A methionine formed the very tip of our target, a bacterial HypC/HybG/HupF family hydrogenase formation chaperone, and the loops of an antibody Fv gathered around it. All the structures and binding effects here came from a computer model, and none from an experiment.

The target read: MCLAIPGQIKKINKDKAEVDFSGIRREISLILVTGAKVGDFVLAHAGIAIAKVDKKDAKEIIKMAGGL

The starting binder read: VH: EVQLVESGGGLVQPGGSLRLSCAASGFTSNFNQMNWVRQAPGKGLEWVSYIFLKSKIIYYADSVKGRFTISRDNAKNSLYLQMNSLRAEDTAVYYCARNTYKKTGKGAFKIIEYWGQGTLVTVSS VL: DIVMTQSPLSLPVTPGEPASISCRSSQSLLDIFGHKLLDWYLQKPGQSPQLLIYLASNRASGVPDRFSGSGSGTDFTLKISRVEAEDVGVYYCMQDILGITFGQGTRLEIK

Structure prediction before any mutation:
């Protein structure tokens, strides 16, 4: 699995979202996750959100990845 | 120094159960991915399962789905594999493996880098 | 899921000569940022696997520069510019897209 840092959903249009990965915005498919809302954090791979990540976990992952 | 030590392997009859353990030392992050990878005698590597993001994300190979359960105890820095309904084709050396983060270009990636010595599971009548 | 096919499965090489191992995936291994999600491992006789190359072309720490990786989308190559005796073992390619798949392995032997 490719680990990108979690991205925050900024906008949703149907089954797709604009997601902000620490300043880099990309269109991500939400087809594999349910109940995603603007402000939620997701992990993405190959242009598809593969998991929702709660805010506390997202902050810890971003901290750990930034400490590399 | 990072070390992974597997235990719990042995001889078991088809249909039986076995629980493998992996003791990890030299690192403590609850978010690092940990894996079970097996190798049948004389054969290649076959991924079995991984767990990460504490225990929120778990995947299994199709060949073990429904029979094997991966878990971790973050306080003990330990990884487990509960193997039920064992079959002859599950005979293998089982490796515990852990990812590290690697930077390249535009991101950080989890790459499997640390491996234990393996523990042998033999399933035979 | 994703099938990883290596060739050759057996590779006898004269010491000092180059070697090349091919890995083909049934689906593209590119991520949305253009990274090639293909790793190479070496398992020396009697040892656990060790990381050689990650993300198609990056050498892991301590790996000699005679090892190099390249590839695109579905076709990847590991090259050894001059094979040494210590390079004997089984080489595996691996992908990690929602689950992990290894190639069948390529056994490199000194002839």
């Amino acid at each position: 699995m490719c680990l990108a840092i979690p991205g925050q959903i900024k906008k949703i249009n149907k089954d797709k979202a604009e997601v902000d990965f620490s300043g880099i915005r990309r269109e991500i498919s939400l087809i594999l996750v349910t109940g995603a809302k603007v402000g939620d954090f997701v992990l993405a791979h190959a242009g598809i959100a593969i998991a929702k990540v709660d805010k506390k976990d997202a902050k810890e992952i971003i901290k750990m990845a930034g400490g590399l | 120094e990072v070390q992974l030590v597997e235990s719990g392997g042995g001889l078991v009859q088809p249909g039986g159960s076995l629980r493998l353990s992996c003791a990890a030392s030299g690192f403590t992050s609850n978010f690092n991915q940990m894996n079970w990878v097996r190798q049948a005698p004389g054969k290649g590597l076959e991924w079995v399962s991984y767990i990460f993001l504490k225990s929120k994300i778990i995947y299994y190979a199709d060949s073990v789905k429904g029979r094997f359960t991966i878990s971790r105890d973050n306080a003990k820095n330990s990884l487990y594999l509960q193997m039920n309904s064992l079959r002859a084709e599950d005979t293998a050396v089982y490796y515990c493996a852990r990812n590290t983060y690697k930077k390249t270009g535009k991101g950080a990636f989890k790459i499997i880098e640390y491996w234990g010595q393996g523990t042998l599971v033999t399933v035979s009548s | 899921d994703i099938v990883m096919t290596q060739s050759p499965l057996s590779l006898p090489v004269t010491p000092g000569e180059p070697a090349s191992i091919s890995c083909r995936s049934s689906q593209s291994l590119l991520d949305i940022f253009g990274h090639k999600l293909l790793d190479w491992y070496l398992q020396k006789p009697g040892q656990s696997p060790q990381l050689l190359i990650y993300l198609a072309s990056n050498r892991a720490s301590g790996v000699p520069d005679r090892f190099s990786g390249s590839g695109s989308g579905t076709d990847f190559t590991l090259k050894i510019s001059r094979v040494e005796a210590e390079d004997v073992g089984v080489y595996y390619c691996m992908q990690d897209i929602l689950g992990i798949t290894f190639g069948q392995g390529t056994r490199l032997e000194i002839k």

Numbering runs sequentially along each chain, and residues marked VH or VL are the binder's. At the start, VH Tyr50, VH Phe52 and VL Asp96 surrounded target Met1. VH Phe31 and VH Tyr101 lay against the target's C-terminal helix, while VL Ile32 and VL Phe33 flanked target Arg26. Each step altered the best design so far, the parent sequence.

In the first step, VH Phe52Tyr with VL Asp96Gly/Leu98Phe left predicted binding on par with the parent sequence. VH Tyr52 kept target Leu43 but let go of Met1, and VL Gly96 gave up the aspartate's hydrogen bonds to that methionine. VL Phe98 gained a backbone hydrogen bond with target His45 and contact with Ala46. Gains may have offset losses, and the changes were not kept.

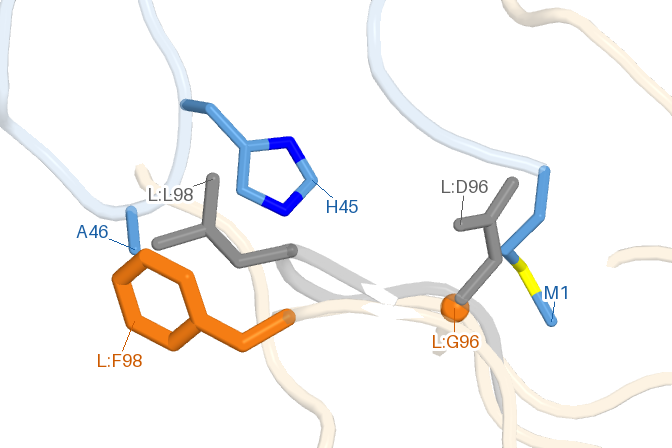
VL Asp96Gly/Leu98Phe near target Met1, His45 and Ala46, with old side chains gray, new ones orange and target residues blue. Dashes in these pictures mark polar contacts in a single prediction; a bond that most other predictions lack is treated as absent in the text.

Next came VH Phe31Lys with VL Asp96Phe/Ile97Tyr, and predicted binding diminished. The original residues had touched the target's helix, Met1 and His45, respectively. The variant could not be placed reliably, so we had no new contacts to read and no single change to blame.

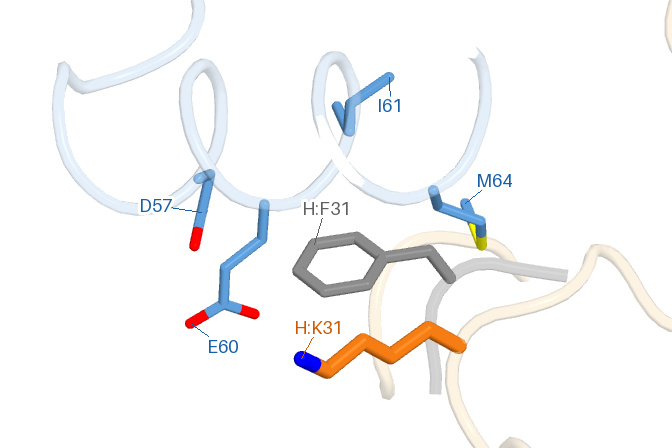
VH Phe31Lys, laid onto the earlier pose, beside target Asp57, Glu60, Ile61 and Met64.

The prediction for VH Met34Thr/Ile57Phe/Ala108Pro was affinity-neutral. VH Phe57 added target Leu43 to its contact with Ala51, and VH Pro108 reached target Ile5, while VH position 34 stayed out of the interface. VL Ile97, however, lost target His45. The extra packing brought no evident benefit, and the parent sequence stood.

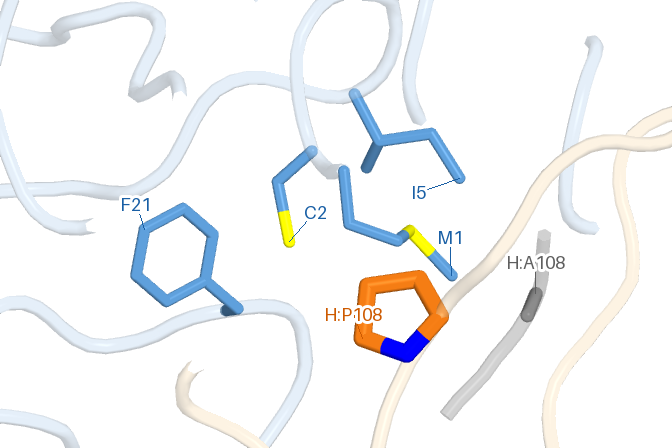
VH Ala108Pro with target Met1, Cys2, Ile5 and Phe21.

VL Asp31Tyr was expected to make a looser binder. The aspartate had only grazed target Cys2, and the tyrosine variant gave no trustworthy pose. Perhaps the ring was too bulky or the loop needed the aspartate, but the contacts could not tell us.

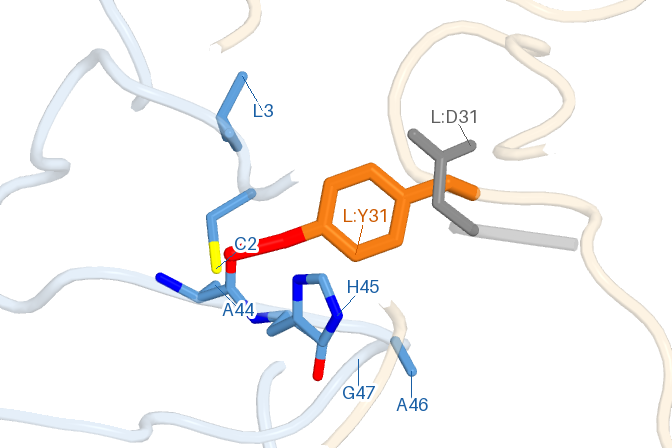
VL Asp31Tyr near target Cys2, Leu3 and Ala44 through Gly47.

The modelled complex bearing VH Tyr50Phe was about as tight as that of the parent sequence. Removing the hydroxyl ended the ring's steady contact with target Met1, which suggested that this contact contributed little. We stayed with tyrosine.

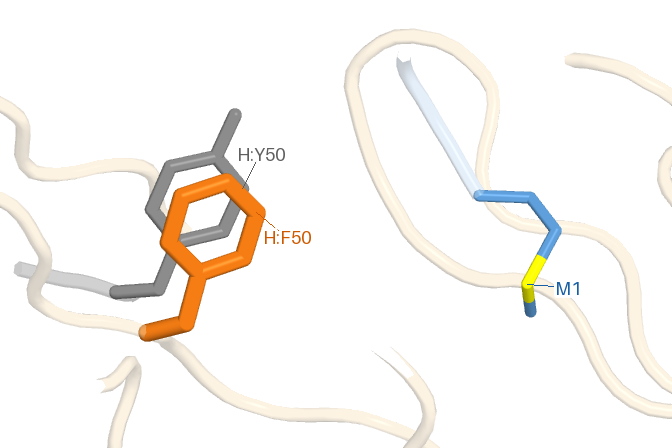
VH Tyr50Phe beside target Met1.

For predicted binding, VH Lys110Gln made the binder superior to the parent sequence. The lysine had brushed target Met1, and the glutamine also brushed Cys2 and Ala4. Neighbours shifted: VH Ser29 gained target Met64, VH Phe52 traded target Leu43 for Cys2, VH Leu53 traded target Ile61 for Leu43, and VL Ile97 lost target His45. A neutral amide may sit more comfortably than a positive charge beside the target's amino terminus. This change was carried forward.

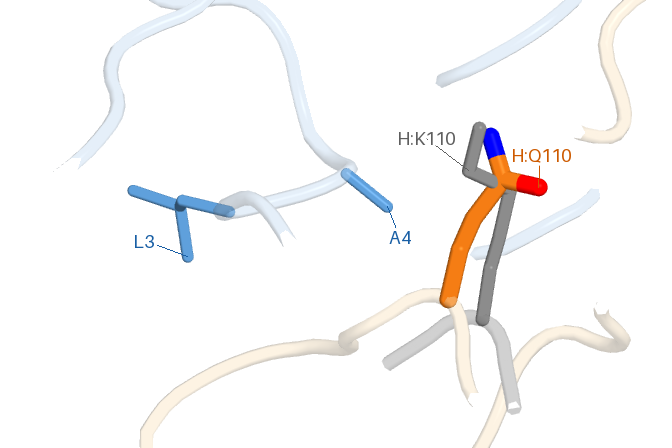
VH Lys110Gln next to target Leu3 and Ala4.

With VH Lys103Arg, computed binding was preserved. Arginine reached target Leu68, where the lysine at this point had no lasting contact. Other contacts came and went, including the loss of a hydrogen bond from VL Asp96 to target Met1. The exchange seemed even, and lysine stayed.

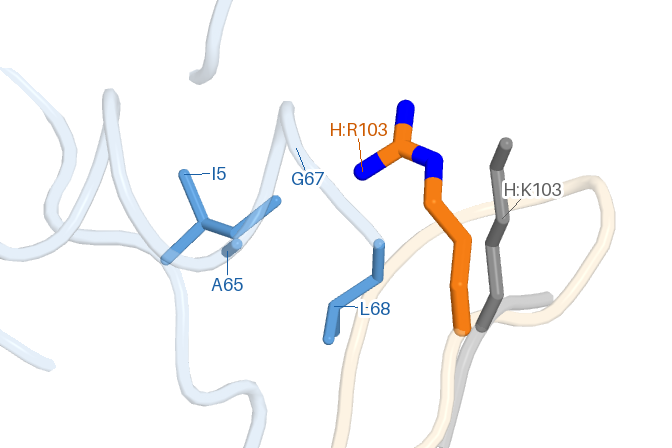
VH Lys103Arg with target Ile5, Ala65, Gly67 and Leu68.

VH Leu53Met with VL Leu37Tyr/Leu38Pro was predicted to be affinity-reducing. VH Met53 kept target Leu43 and Val53 and added Ile61, but both VL positions lost touch with target Met1. Proline, lacking a backbone amide hydrogen, may also have unsettled the base of the loop, though these effects were not separated.

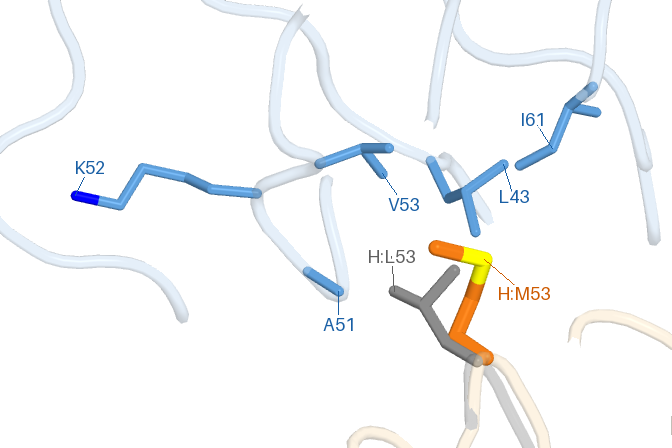
VH Leu53Met among target Leu43, Val53 and Ile61.

VL Phe33Lys gave a looser binder in the model. The phenyl ring had nestled against target Leu3, Phe21, Ile24 and Arg26. Lysine kept only the arginine, bringing two positive charges together. Lost hydrophobic packing and repulsion probably both counted.

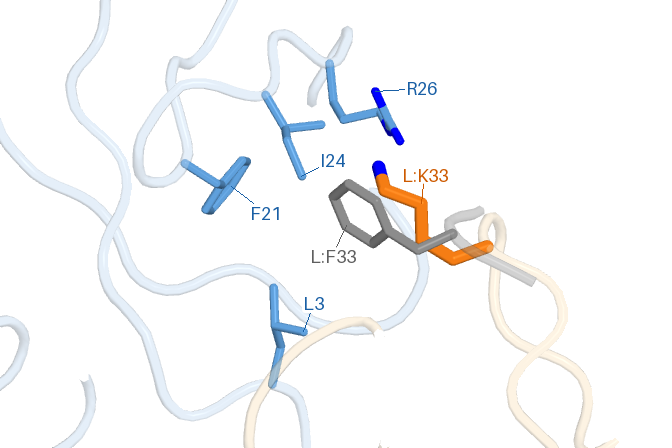
VL Phe33Lys facing target Leu3, Phe21, Ile24 and Arg26.

The complex bearing VH Gly107Pro with VL Ile32Phe/Asp96Ser was predicted to be tighter. VH Pro107 settled on target Phe21 and Ile24, where glycine had merely skimmed Ile5. VL Phe32 retained target Arg26 and Gly47, added Ile28 and Ala44, and made a backbone hydrogen bond with Arg26. VL Ser96 surrendered hydrogen bonds to target Met1 and His45. The broader nonpolar contact plausibly outweighed that loss, and all three changes entered the parent sequence.

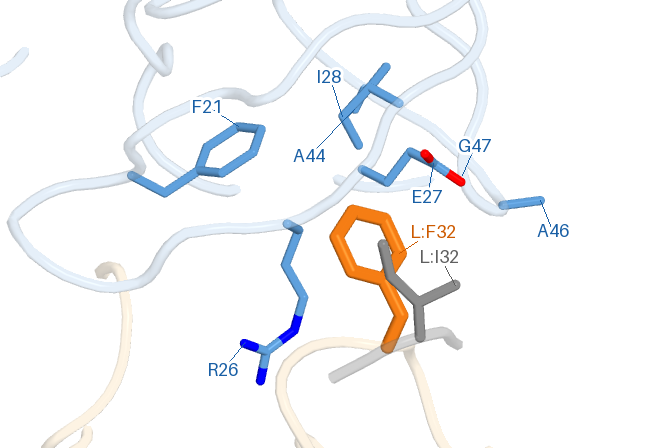
VL Ile32Phe with target Arg26, Ile28, Ala44 and Gly47.

VH Phe31Gly/Tyr101Val with VL Phe33Met made the binder inferior in predicted binding. VH Gly31 abandoned target Asp57, Glu60 and Ile61, and VH Val101 kept target Ala65 but lost Ile5, Ile61 and Met64. VL Met33 covered much the same patch as the ring before it. Stripping large side chains from the helix interface looked the likelier cause, though no change was tested alone.

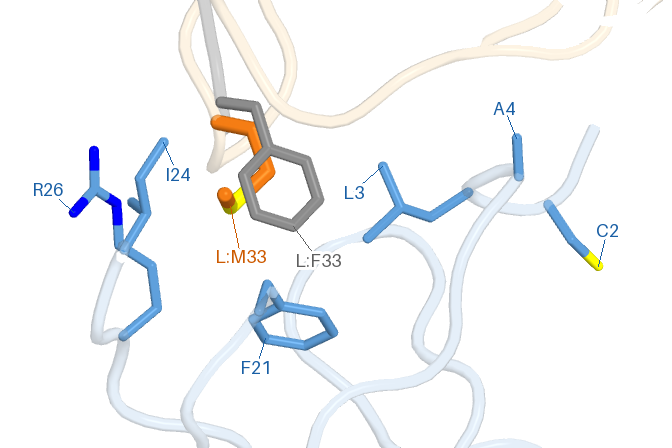
VL Phe33Met against target Leu3, Phe21, Ile24 and Arg26.

Then came the reversion VH Pro107Gly, and modelled binding weakened. Contact with target Phe21 and Ile24 vanished, leaving a light touch on Ile5. This step isolated the proline and showed that it mattered in its own right, presumably by covering that hydrophobic pair, stiffening the loop, or both.

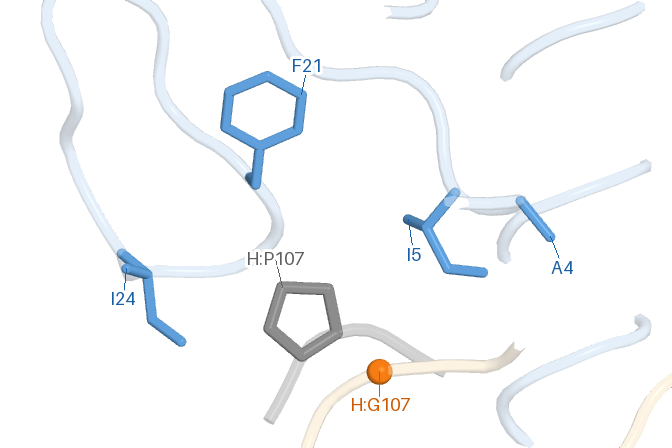
VH Pro107Gly near target Ala4, Ile5, Phe21 and Ile24.

The prediction for VH Phe31Leu was strongly affinity-enhancing. Leucine touched the same target residues, Asp57, Glu60 and Ile61, so its own contacts did not explain the gain. Elsewhere, VH Ser29 gained a hydrogen bond to target Glu60, VH Pro107 reached target Ile5, and VH Ala108 paired backbones with target Gly67, although VH Ile57 lost target Ala51. The smaller side chain may have let the loops seat better. Leucine was carried forward.

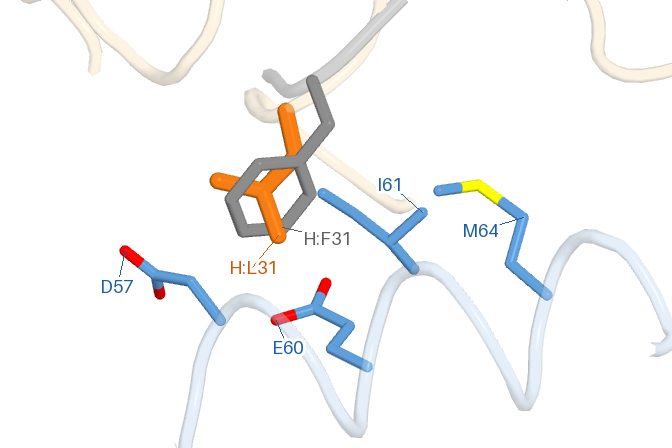
VH Phe31Leu beside target Asp57, Glu60, Ile61 and Met64.

VH Ala108Trp was computed to make a far looser binder. Alanine had formed backbone-to-backbone hydrogen bonds with target Ile5 and Gly67. Tryptophan leaned on both residues and bonded to the backbone of target Ala65, but the original bonds disappeared, and VH Tyr101 and VH Lys103 lost target Ile5 and Leu68, respectively. Its bulk probably wedged the backbones apart.

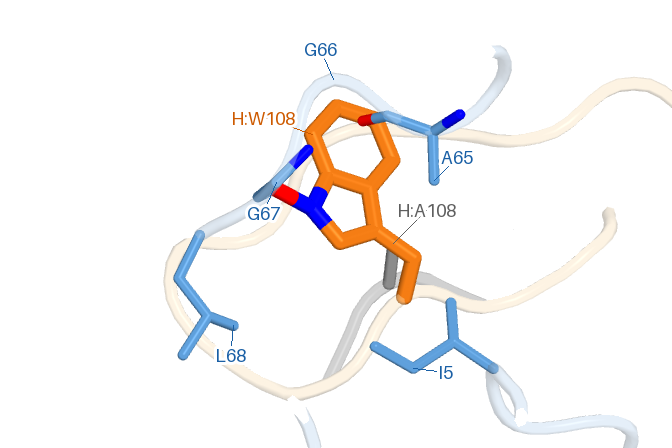
VH Ala108Trp with target Ile5 and Ala65 through Leu68.

The complex bearing VH Leu31Pro was expected to be much looser than that of the parent sequence. Proline held target Ile61 and picked up Met64 but lost Asp57 and Glu60, while neighbouring VH Asn32 lost target Met64. The ring likely lacked leucine's reach and may have bent the loop.

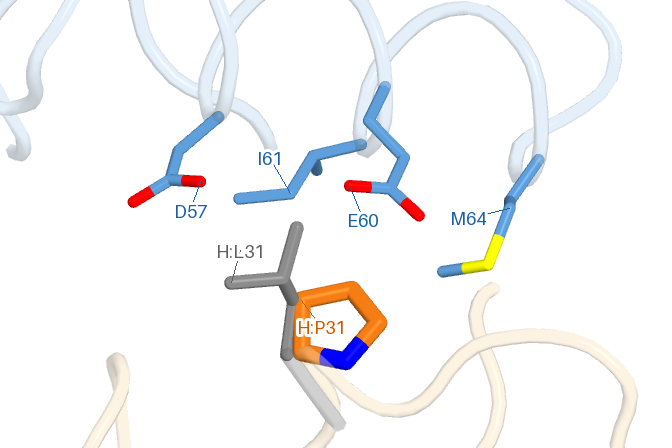
VH Leu31Pro facing target Asp57, Glu60, Ile61 and Met64.

With VH Phe109Leu, predicted binding held steady. Leucine kept target Cys2 and Ala4 and dropped Leu3, so a smaller hydrophobic side chain apparently sufficed. Phenylalanine was retained.

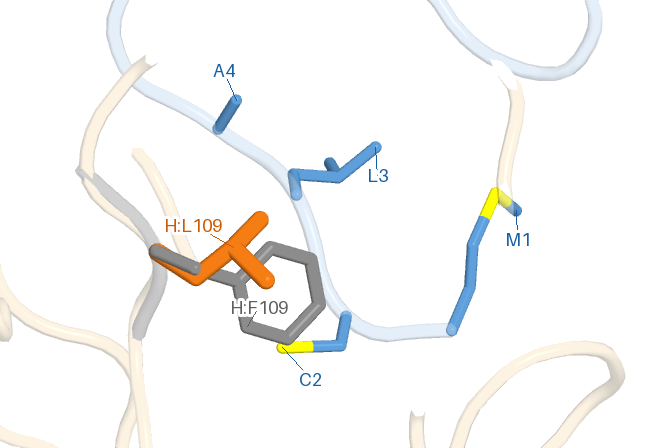
VH Phe109Leu alongside target Met1 through Ala4.

The best design therefore carried VH Phe31Leu/Gly107Pro/Lys110Gln and VL Ile32Phe/Asp96Ser. It was predicted to bind far better than the start, with a confidently modelled interface.

Its sequence read: VH: EVQLVESGGGLVQPGGSLRLSCAASGFTSNLNQMNWVRQAPGKGLEWVSYIFLKSKIIYYADSVKGRFTISRDNAKNSLYLQMNSLRAEDTAVYYCARNTYKKTGKPAFQIIEYWGQGTLVTVSS VL: DIVMTQSPLSLPVTPGEPASISCRSSQSLLDFFGHKLLDWYLQKPGQSPQLLIYLASNRASGVPDRFSGSGSGTDFTLKISRVEAEDVGVYYCMQSILGITFGQGTRLEIK

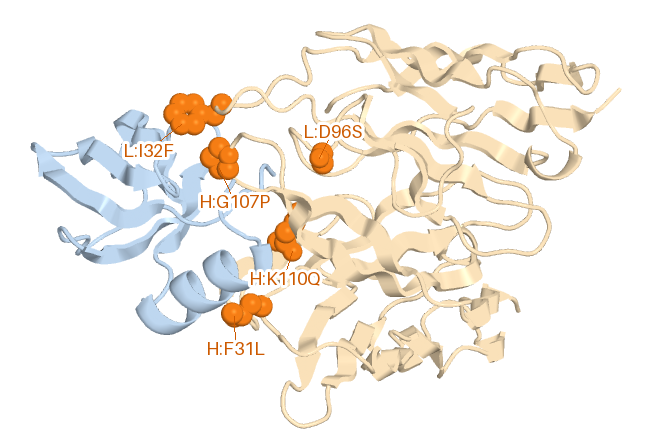
The whole final complex, with the target pale blue, the binder pale orange and side chains that differ from the start as orange spheres.

So what did this target want from a binder? At its helix, the predictions favored a medium-sized aliphatic side chain, leucine at VH 31, accompanied by the broad ring of VH Tyr101. At the hydrophobic patch around target Phe21 and Ile24, they favored proline at VH 107 and phenylalanine at VL 33. VL Phe32 extended that packing toward target Ile28, though it was only tested in company. Where the target's two ends met, they favored a small alanine at VH 108 that allowed backbone pairing, a hydrophobic residue at VH 109 and neutral glutamine at VH 110. The hydrogen bonds from VL 96 to target Met1 appeared dispensable.

The predictions argued against lysine at VL 33 beside target Arg26, tyrosine at VL 31 and, most strongly, tryptophan at VH 108 or proline at VH 31. Overall, they favored nonpolar packing sized to leave room for the backbones to meet.